# Shaping a Minibinder for a Brachybacterium Phospholipase A2 Family Protein

Target, a phospholipase A2 family protein from Brachybacterium (possibly a single domain): MKRRTMISGGVTMMAALGVSSTANAEESFEAAKKRVDAAIAEYTYTTGVDGLSRVDVAAARDAGETEEILSALQTYNNYLDDAIVPEGIAPRASFPVYGNWCGPGHSGPGAPIDLLDRMCKNHDECYARKGYFDCGCDQGLLYIMKKDYAKLSTKAKAVSIGITAAISASMTVHGC

Starting minibinder, 70 residues: QDIAEMIAGMSPDDLIFFLMSNPDDDDDEEEIIRILMEKAKANGDTDLWKFLAWMFKEVQKRKRERRKRR

Predicted starting complex, target first:
């Protein structure tokens, strides 16, 4: 198995089991997305059922990826696992990915707990009104998550990048 | 139709959320998008303008399909 080259930059980010990652407390959306996209590419495998790649989060953890990256990767998988369910296969129990509204099939009740959860609520309502996988609903979510990334908490930032990657992949599959 | 009054005073985030979940009427949606595209161009907000241009194309597609059914 090829060894994972740790992320490097002006500040080396610490992995749980090793040293060599750059820590960016106020990392931009684009930098965070680039890191997560690279991790997806590094640890990916294809299920074959829907043509969408999934990520081996256990391998990423064993390679020493940060909890921020692991959270994004797990979010990515969770969103894709419930977004495309082959006929005749019962979906796995939908677990909340975040808050009251983030996660496939996770639609309240209750007020959203923060800004990210509000974005998820609006996206859920968009699907309810316009239909599942509506390209406009998905593009709107991607836009607002990028626009307001800096306003998100550290935990919400990691989740938002995972959702961004999953929705982007879903949009490609659905011809957006 | 008081689209300009309806969206007056909305924050940029609220306007985007509004577009994602409303309106049901394609003509109202198109008018809102046109107003926001003019604002985005005036402010030099290229990312917002590109998003709105994409939504505009989707609305035009829906309106063409609606006319075919009439």
């Amino acid at each position: 198995m090829k060894r994972r080259t740790m992320i490097s930059g002006g500040v080396t980010m610490m992995a749980a089991l090793g040293v060599s990652s750059t820590a960016n407390a106020e990392e931009s959306f684009e930098a965070a997305k680039k890191r997560v996209d690279a991790a997806i590419a590094e640890y990916t495998y294809t299920t074959g059922v829907d043509g969408l790649s999934r990520v081996d989060v256990a391998a990423a953890r064993d390679a020493g990826e940060t909890e921020e990256i692991l959270s994004a990767l797990q979010t990515y998988n969770n969103y894709l696992d419930d977004a495309i369910v082959p006929e005749g296969i019962a979906p796995r129990a939908s677990f909340p990915v975040y808050g009251n509204w983030c996660g496939p099939g996770h639609s309240g009740p209750g007020a959203p707990i923060d800004l990210l959860d509000r974005m998820c609520k609006n996206h859920d309502e968009c699907y309810a009104r316009k239909g599942y996988f509506d390209c406009g609903c998905d593009q709107g979510l991607l836009y607002i998550m990028k626009k307001d990334y800096a306003k998100l908490s550290t935990k919400a930032k990691a989740v938002s990048i995972g959702i961004t990657a999953a929705i982007s992949a879903s949009m490609t599959v659905h011809g957006c | 139709q008081d689209i300009a009054e309806m969206i007056a005073g909305m924050s940029p985030d609220d306007l985007i959320f509004f577009l994602m979940s409303n309106p049901d009427d394609d003509d109202d949606e198109e008018e809102i998008i046109r107003i926001l595209m003019e604002k985005a161009k005036a402010n030099g907000d290229t990312d917002l303008w590109k998003f709105l241009a994409w939504m505009f194309k989707e609305v035009q597609k829906r309106k063409r399909e609606r006319r075919k059914r009439r």

The site was a mostly helical surface of the target. Its uncharged residues, including M119, G136, G140, Y143 and I144, were accompanied by basic R118, R129, K130, K147 and K151 and acidic D134 and D148. The binder approached it mainly with its second and fourth helices.

Nothing was measured: every structure and outcome here came from computational prediction. Each round altered the baseline, meaning the best design up to that point.

## Round 1: Positions 4 and 48

With A to E at position 4 and L to F at position 48, the design was predicted to bind far better than the starting baseline. Position 4, in the binder's first helix, made no lasting target contact in either form. In the fourth helix, F48 rested against target Y143 as the leucine had, while binder W54 gained contact with target M171 and binder M55 with target G136.

An aromatic ring plausibly suited the tyrosine, but neither substitution was tested alone, so the credit could not be assigned. Both were carried forward.

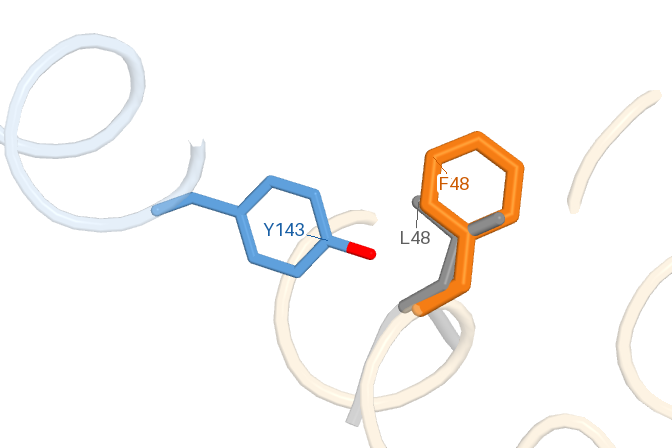
L to F at binder position 48 beside target Y143, with the old side chain gray, the new one orange and target residues blue. Each close-up shows one of several predicted models, with close polar atoms joined by dashes; the discussion ignores those that don't recur across predictions.

## Round 2: Position 17

In the model, F to E at position 17 seemed to strongly disfavor complex formation relative to the baseline. From the second helix, F17 had lain against target R118, M119, N122 and I144. The glutamate variant could not be docked reliably. Burying a carboxylate against methionine and isoleucine was probably too costly, even with an arginine nearby, and F17 stayed.

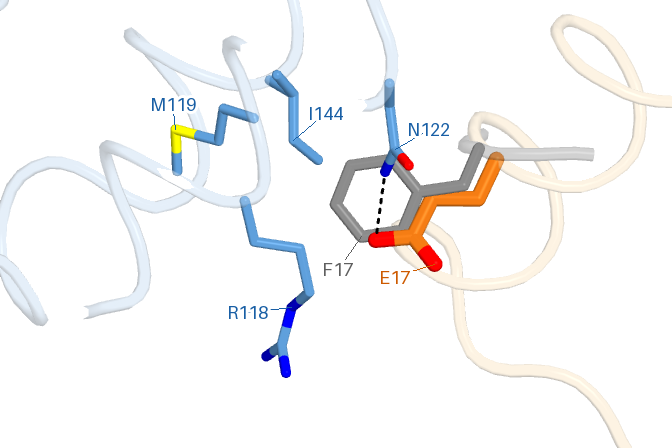
F to E at binder position 17, with target R118, M119, N122 and I144.

## Round 3: Position 13

Carrying D to R at position 13, the modelled complex appeared much less stable than the baseline. D13, in the second helix, had touched target I144 and formed salt bridges with K147 and K151, despite the nearby acid D148. Arginine kept I144 and paired with D148, but gave up the lysine bridges and brought positive charge close to R118 and K151. Binder M20 gained target C137, while binder I16 lost target K147. The basic residues apparently outweighed the acid here, and D13 was retained.

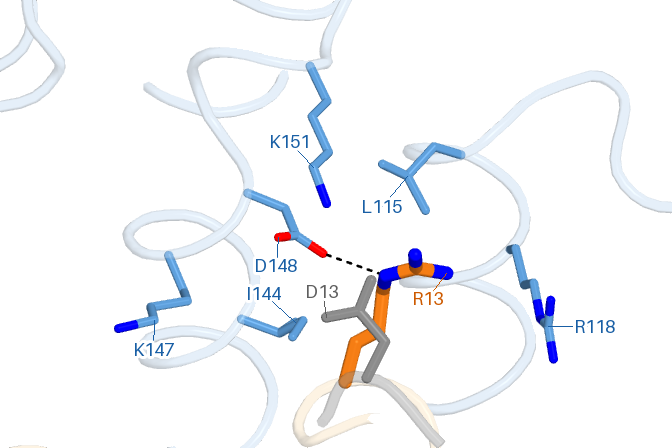
D to R at binder position 13, with target R118, I144, K147, D148 and K151.

## Round 4: Position 23

With P to W at position 23, predicted binding was weaker than for the baseline. This loop proline had only grazed target R129. The tryptophan found no stable partner, and binder M20 lost contact with target L141. Proline may have helped by restraining the loop after the second helix, and it was kept.

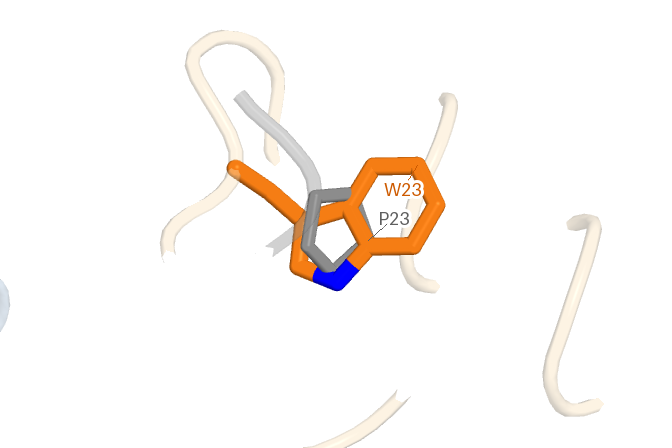
P to W at binder position 23, with no target residue near enough to be drawn.

## Round 5: Position 22

Next came N to D at position 22. It hurt predicted binding and was set aside. N22, in the same loop, had brushed target R129, yet aspartate formed no persistent contact with that arginine or any other target residue. Binder M20 lost target L141, and binder M55 lost target G136. An opposite charge nearby did not guarantee a salt bridge.

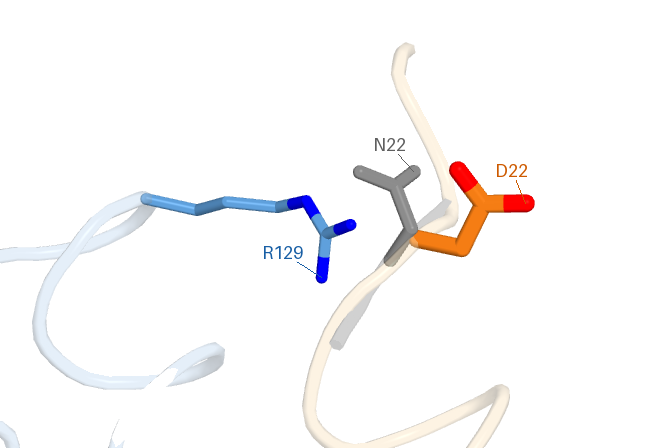
N to D at binder position 22, with target R129.

## Round 6: Position 55

With M to L at position 55, the design was expected to bind far worse than the baseline. M55, in the fourth helix, had rested on target G136, whereas the leucine variant had no dependable binding pose. Glycine leaves the backbone exposed, and a slender, flexible side chain may have fitted against it better than a branched one. The substitution was dropped.

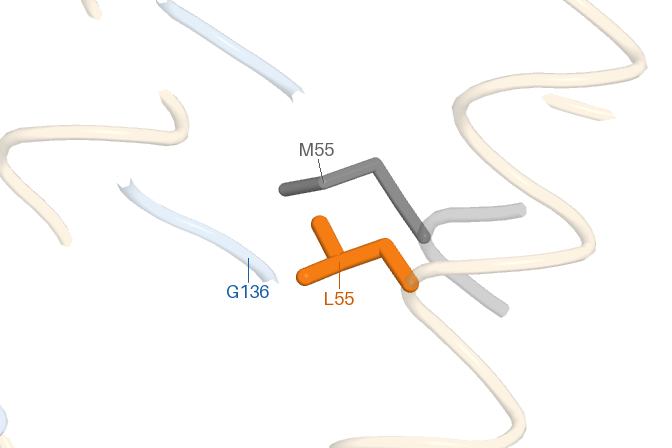
M to L at binder position 55, with target G136.

## Round 7: Positions 19 and 22

Together, L to E at position 19 and N to Q at position 22 seemed to sharply disfavor the modelled complex relative to the baseline. L19, in the second helix, had made only glancing contact with target K130, as had loop residue N22 with R129. The variant could not be placed with confidence. Such slight contacts did not explain the loss, and neither substitution could be blamed individually. Both were discarded.

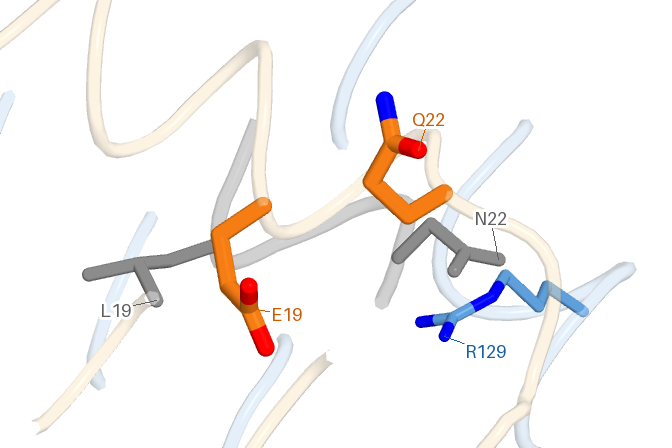
L to E at binder position 19 and N to Q at position 22, with target R129.

## Round 8: Position 48

Carrying F to D at position 48, the complex was computed to be far less stable than the baseline. F48 had leaned on target Y143, and with aspartate no convincing pose emerged. A short, charged side chain presumably could not replace the nonpolar surface covering the tyrosine. F48 remained.

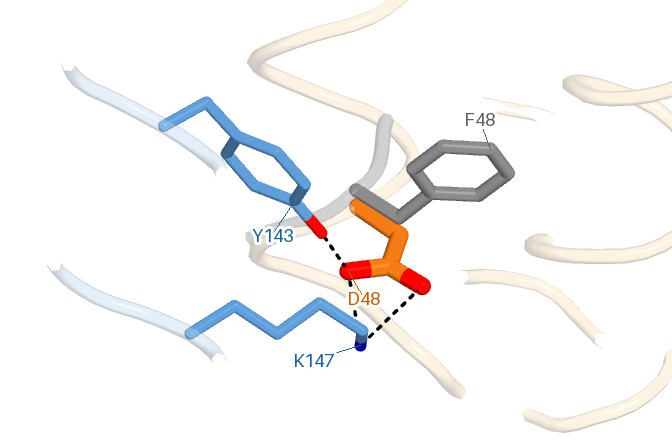
F to D at binder position 48, with target Y143 and K147.

## Round 9: Position 29

With E to D at position 29, predicted binding was much weaker than for the baseline. E29, in the third helix, had formed a salt bridge with target K130. Aspartate has the same charge but is one methylene shorter, and it apparently could not reach. The losses extended to the second helix: binder D14 and F17 both parted from target R118, and binder I16 from target K147. E29 was kept.

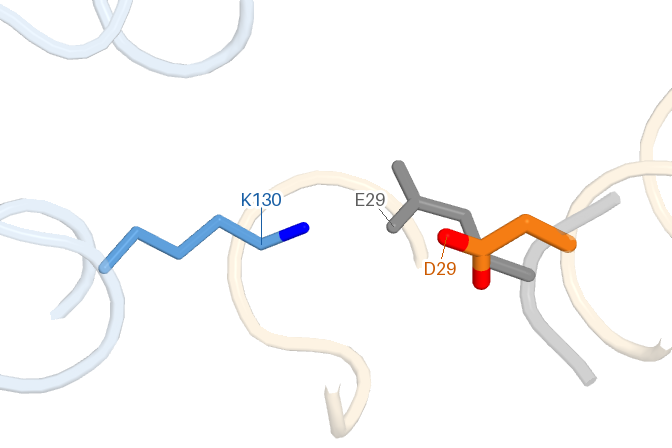
E to D at binder position 29, with target K130.

## Round 10: Position 48

This round tested F to I at position 48. It severely hurt predicted binding and was not adopted. Where F48 had met target Y143, isoleucine left the design without a reliable pose. Since leucine had made this contact in the starting design, nonpolar character alone seemed insufficient. Isoleucine branches closer to the backbone, which may have suited the helix or the tyrosine less well.

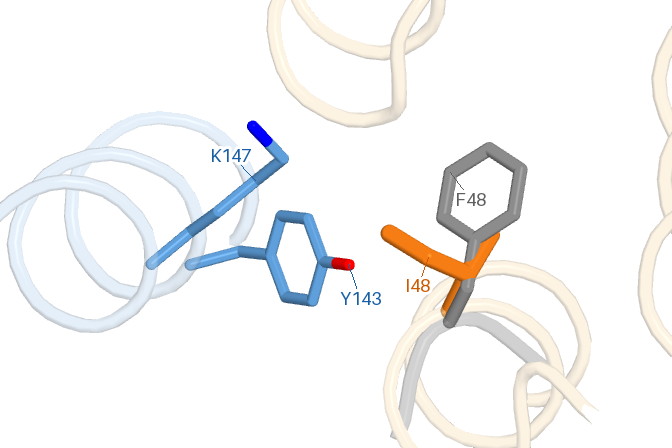
F to I at binder position 48, with the variant superimposed on the earlier design's pose, alongside target Y143 and K147.

## Round 11: Position 58

With E to H at position 58, the design was predicted to bind better than the baseline. E58, in the fourth helix, had touched target C135. Histidine kept that contact, extended it to G136 and hydrogen-bonded to the glycine's backbone. Imidazole can donate a hydrogen bond, which a charged glutamate cannot, and removing negative charge near target D134 may also have helped. H58 joined the baseline.

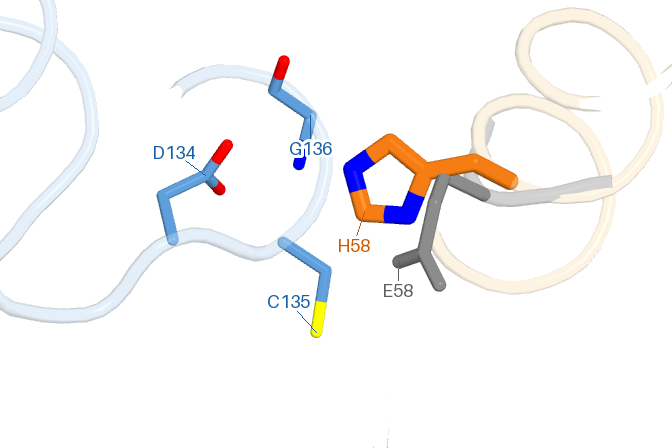
E to H at binder position 58, with target D134, C135 and G136.

## Round 12: Position 17

In the prediction, F to W at position 17 seemed to disfavor complex formation relative to the baseline. Tryptophan preserved the contacts with target M119, N122 and I144 and added L141, but lost R118. Binder S21 also drew away from target C126. The larger ring probably sat differently in a space that suited phenylalanine, and it was not kept.

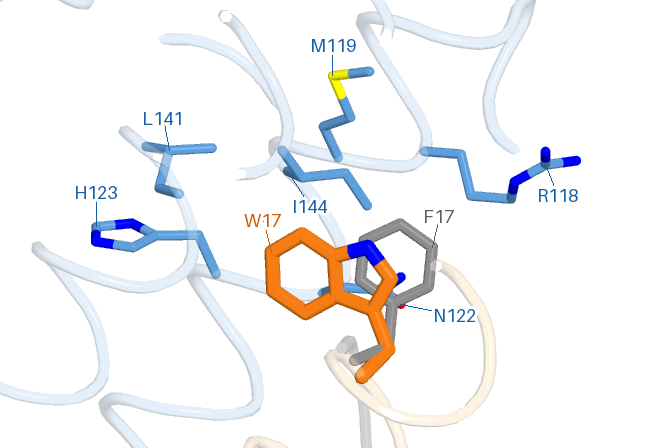
F to W at binder position 17, with target R118, M119, N122, L141 and I144.

## Round 13: Positions 17 and 47

Carrying F to L at position 17 and D to Y at position 47, the modelled complex appeared far less stable than the baseline. L17 touched only target N122, surrendering R118, M119 and I144. In the fourth helix, Y47 settled against target Y143 and K146, where aspartate had merely skimmed Y143. Binder D14 lost its bridge to target R118, binder I16 lost target K147, and binder S21 lost target C126.

The reduced packing at position 17 was a plausible cause, though the paired substitutions prevented a firm attribution. Neither was carried forward.

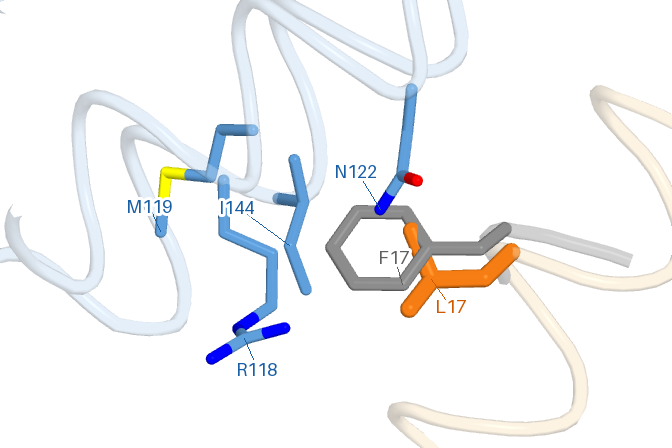
F to L at binder position 17, with target R118, M119, N122 and I144.

## Round 14: Position 55

With M to Q at position 55, predicted binding was stronger than for the baseline. Glutamine still rested on target G136, and now hydrogen-bonded to its backbone and to target Q139. Binder H58 gained contact with target D134 and binder R62 formed a salt bridge to it, although binder S21 lost target C126.

Unlike leucine, glutamine resembles methionine in having a flexible stem, and its amide tip apparently suited the exposed polar groups. Q55 entered the baseline.

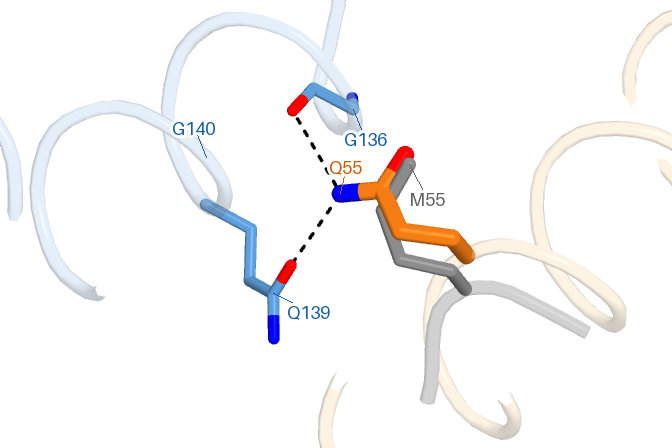
M to Q at binder position 55, with target G136, Q139 and G140.

## Round 15: Position 13

Here the substitution was D to F at position 13. It greatly hurt predicted binding, so the baseline stood. Phenylalanine lay against target L115, I144 and D148 but forfeited the salt bridges to K147 and K151. Binder W54 gained target C176, while binder D14, I16 and M20 lost their respective links to target R118, K147 and K130. Together with the arginine variant, this suggested that negative charge mattered more here than added bulk.

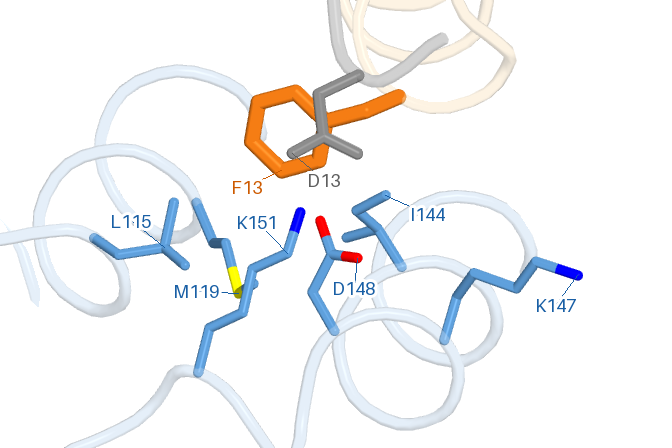
D to F at binder position 13, with target L115, I144, K147, D148 and K151.

## The overall best design

The design from round 14 was the best, with a confidently modelled interface and far better predicted binding than the start. It carried A to E at position 4, L to F at position 48, M to Q at position 55 and E to H at position 58.

Final sequence: QDIEEMIAGMSPDDLIFFLMSNPDDDDDEEEIIRILMEKAKANGDTDFWKFLAWQFKHVQKRKRERRKRR

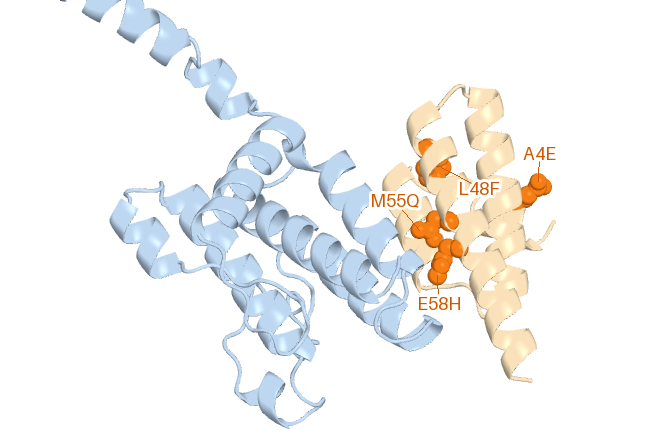
The whole final complex, with the target pale blue, the binder pale orange and side chains that differ from the start as orange spheres.

## What the target wanted

The predictions favored well-fitted aromatic rings flanked by acids. Binder F17 covered target R118, M119, N122 and I144, and binder F48 met target Y143. Binder I16, M20, F51 and W54 supplied further packing, though they were never varied. Among the acids, binder D13 paired with target K147 and K151, and binder E29 had the length to reach target K130. Binder D14, also untested, bridged to target R118.

Along target D134 to Q139, the predictions favored side chains able to both pack and donate hydrogen bonds, namely binder Q55 and H58.

They argued against acids at binder positions 17 and 48, tryptophan at 17, isoleucine at 48, leucine at 55, a shorter acid at 29, and a basic or aromatic residue at 13. They also favored leaving the binder's N22 and P23 alone, even though that loop had little contact with the target.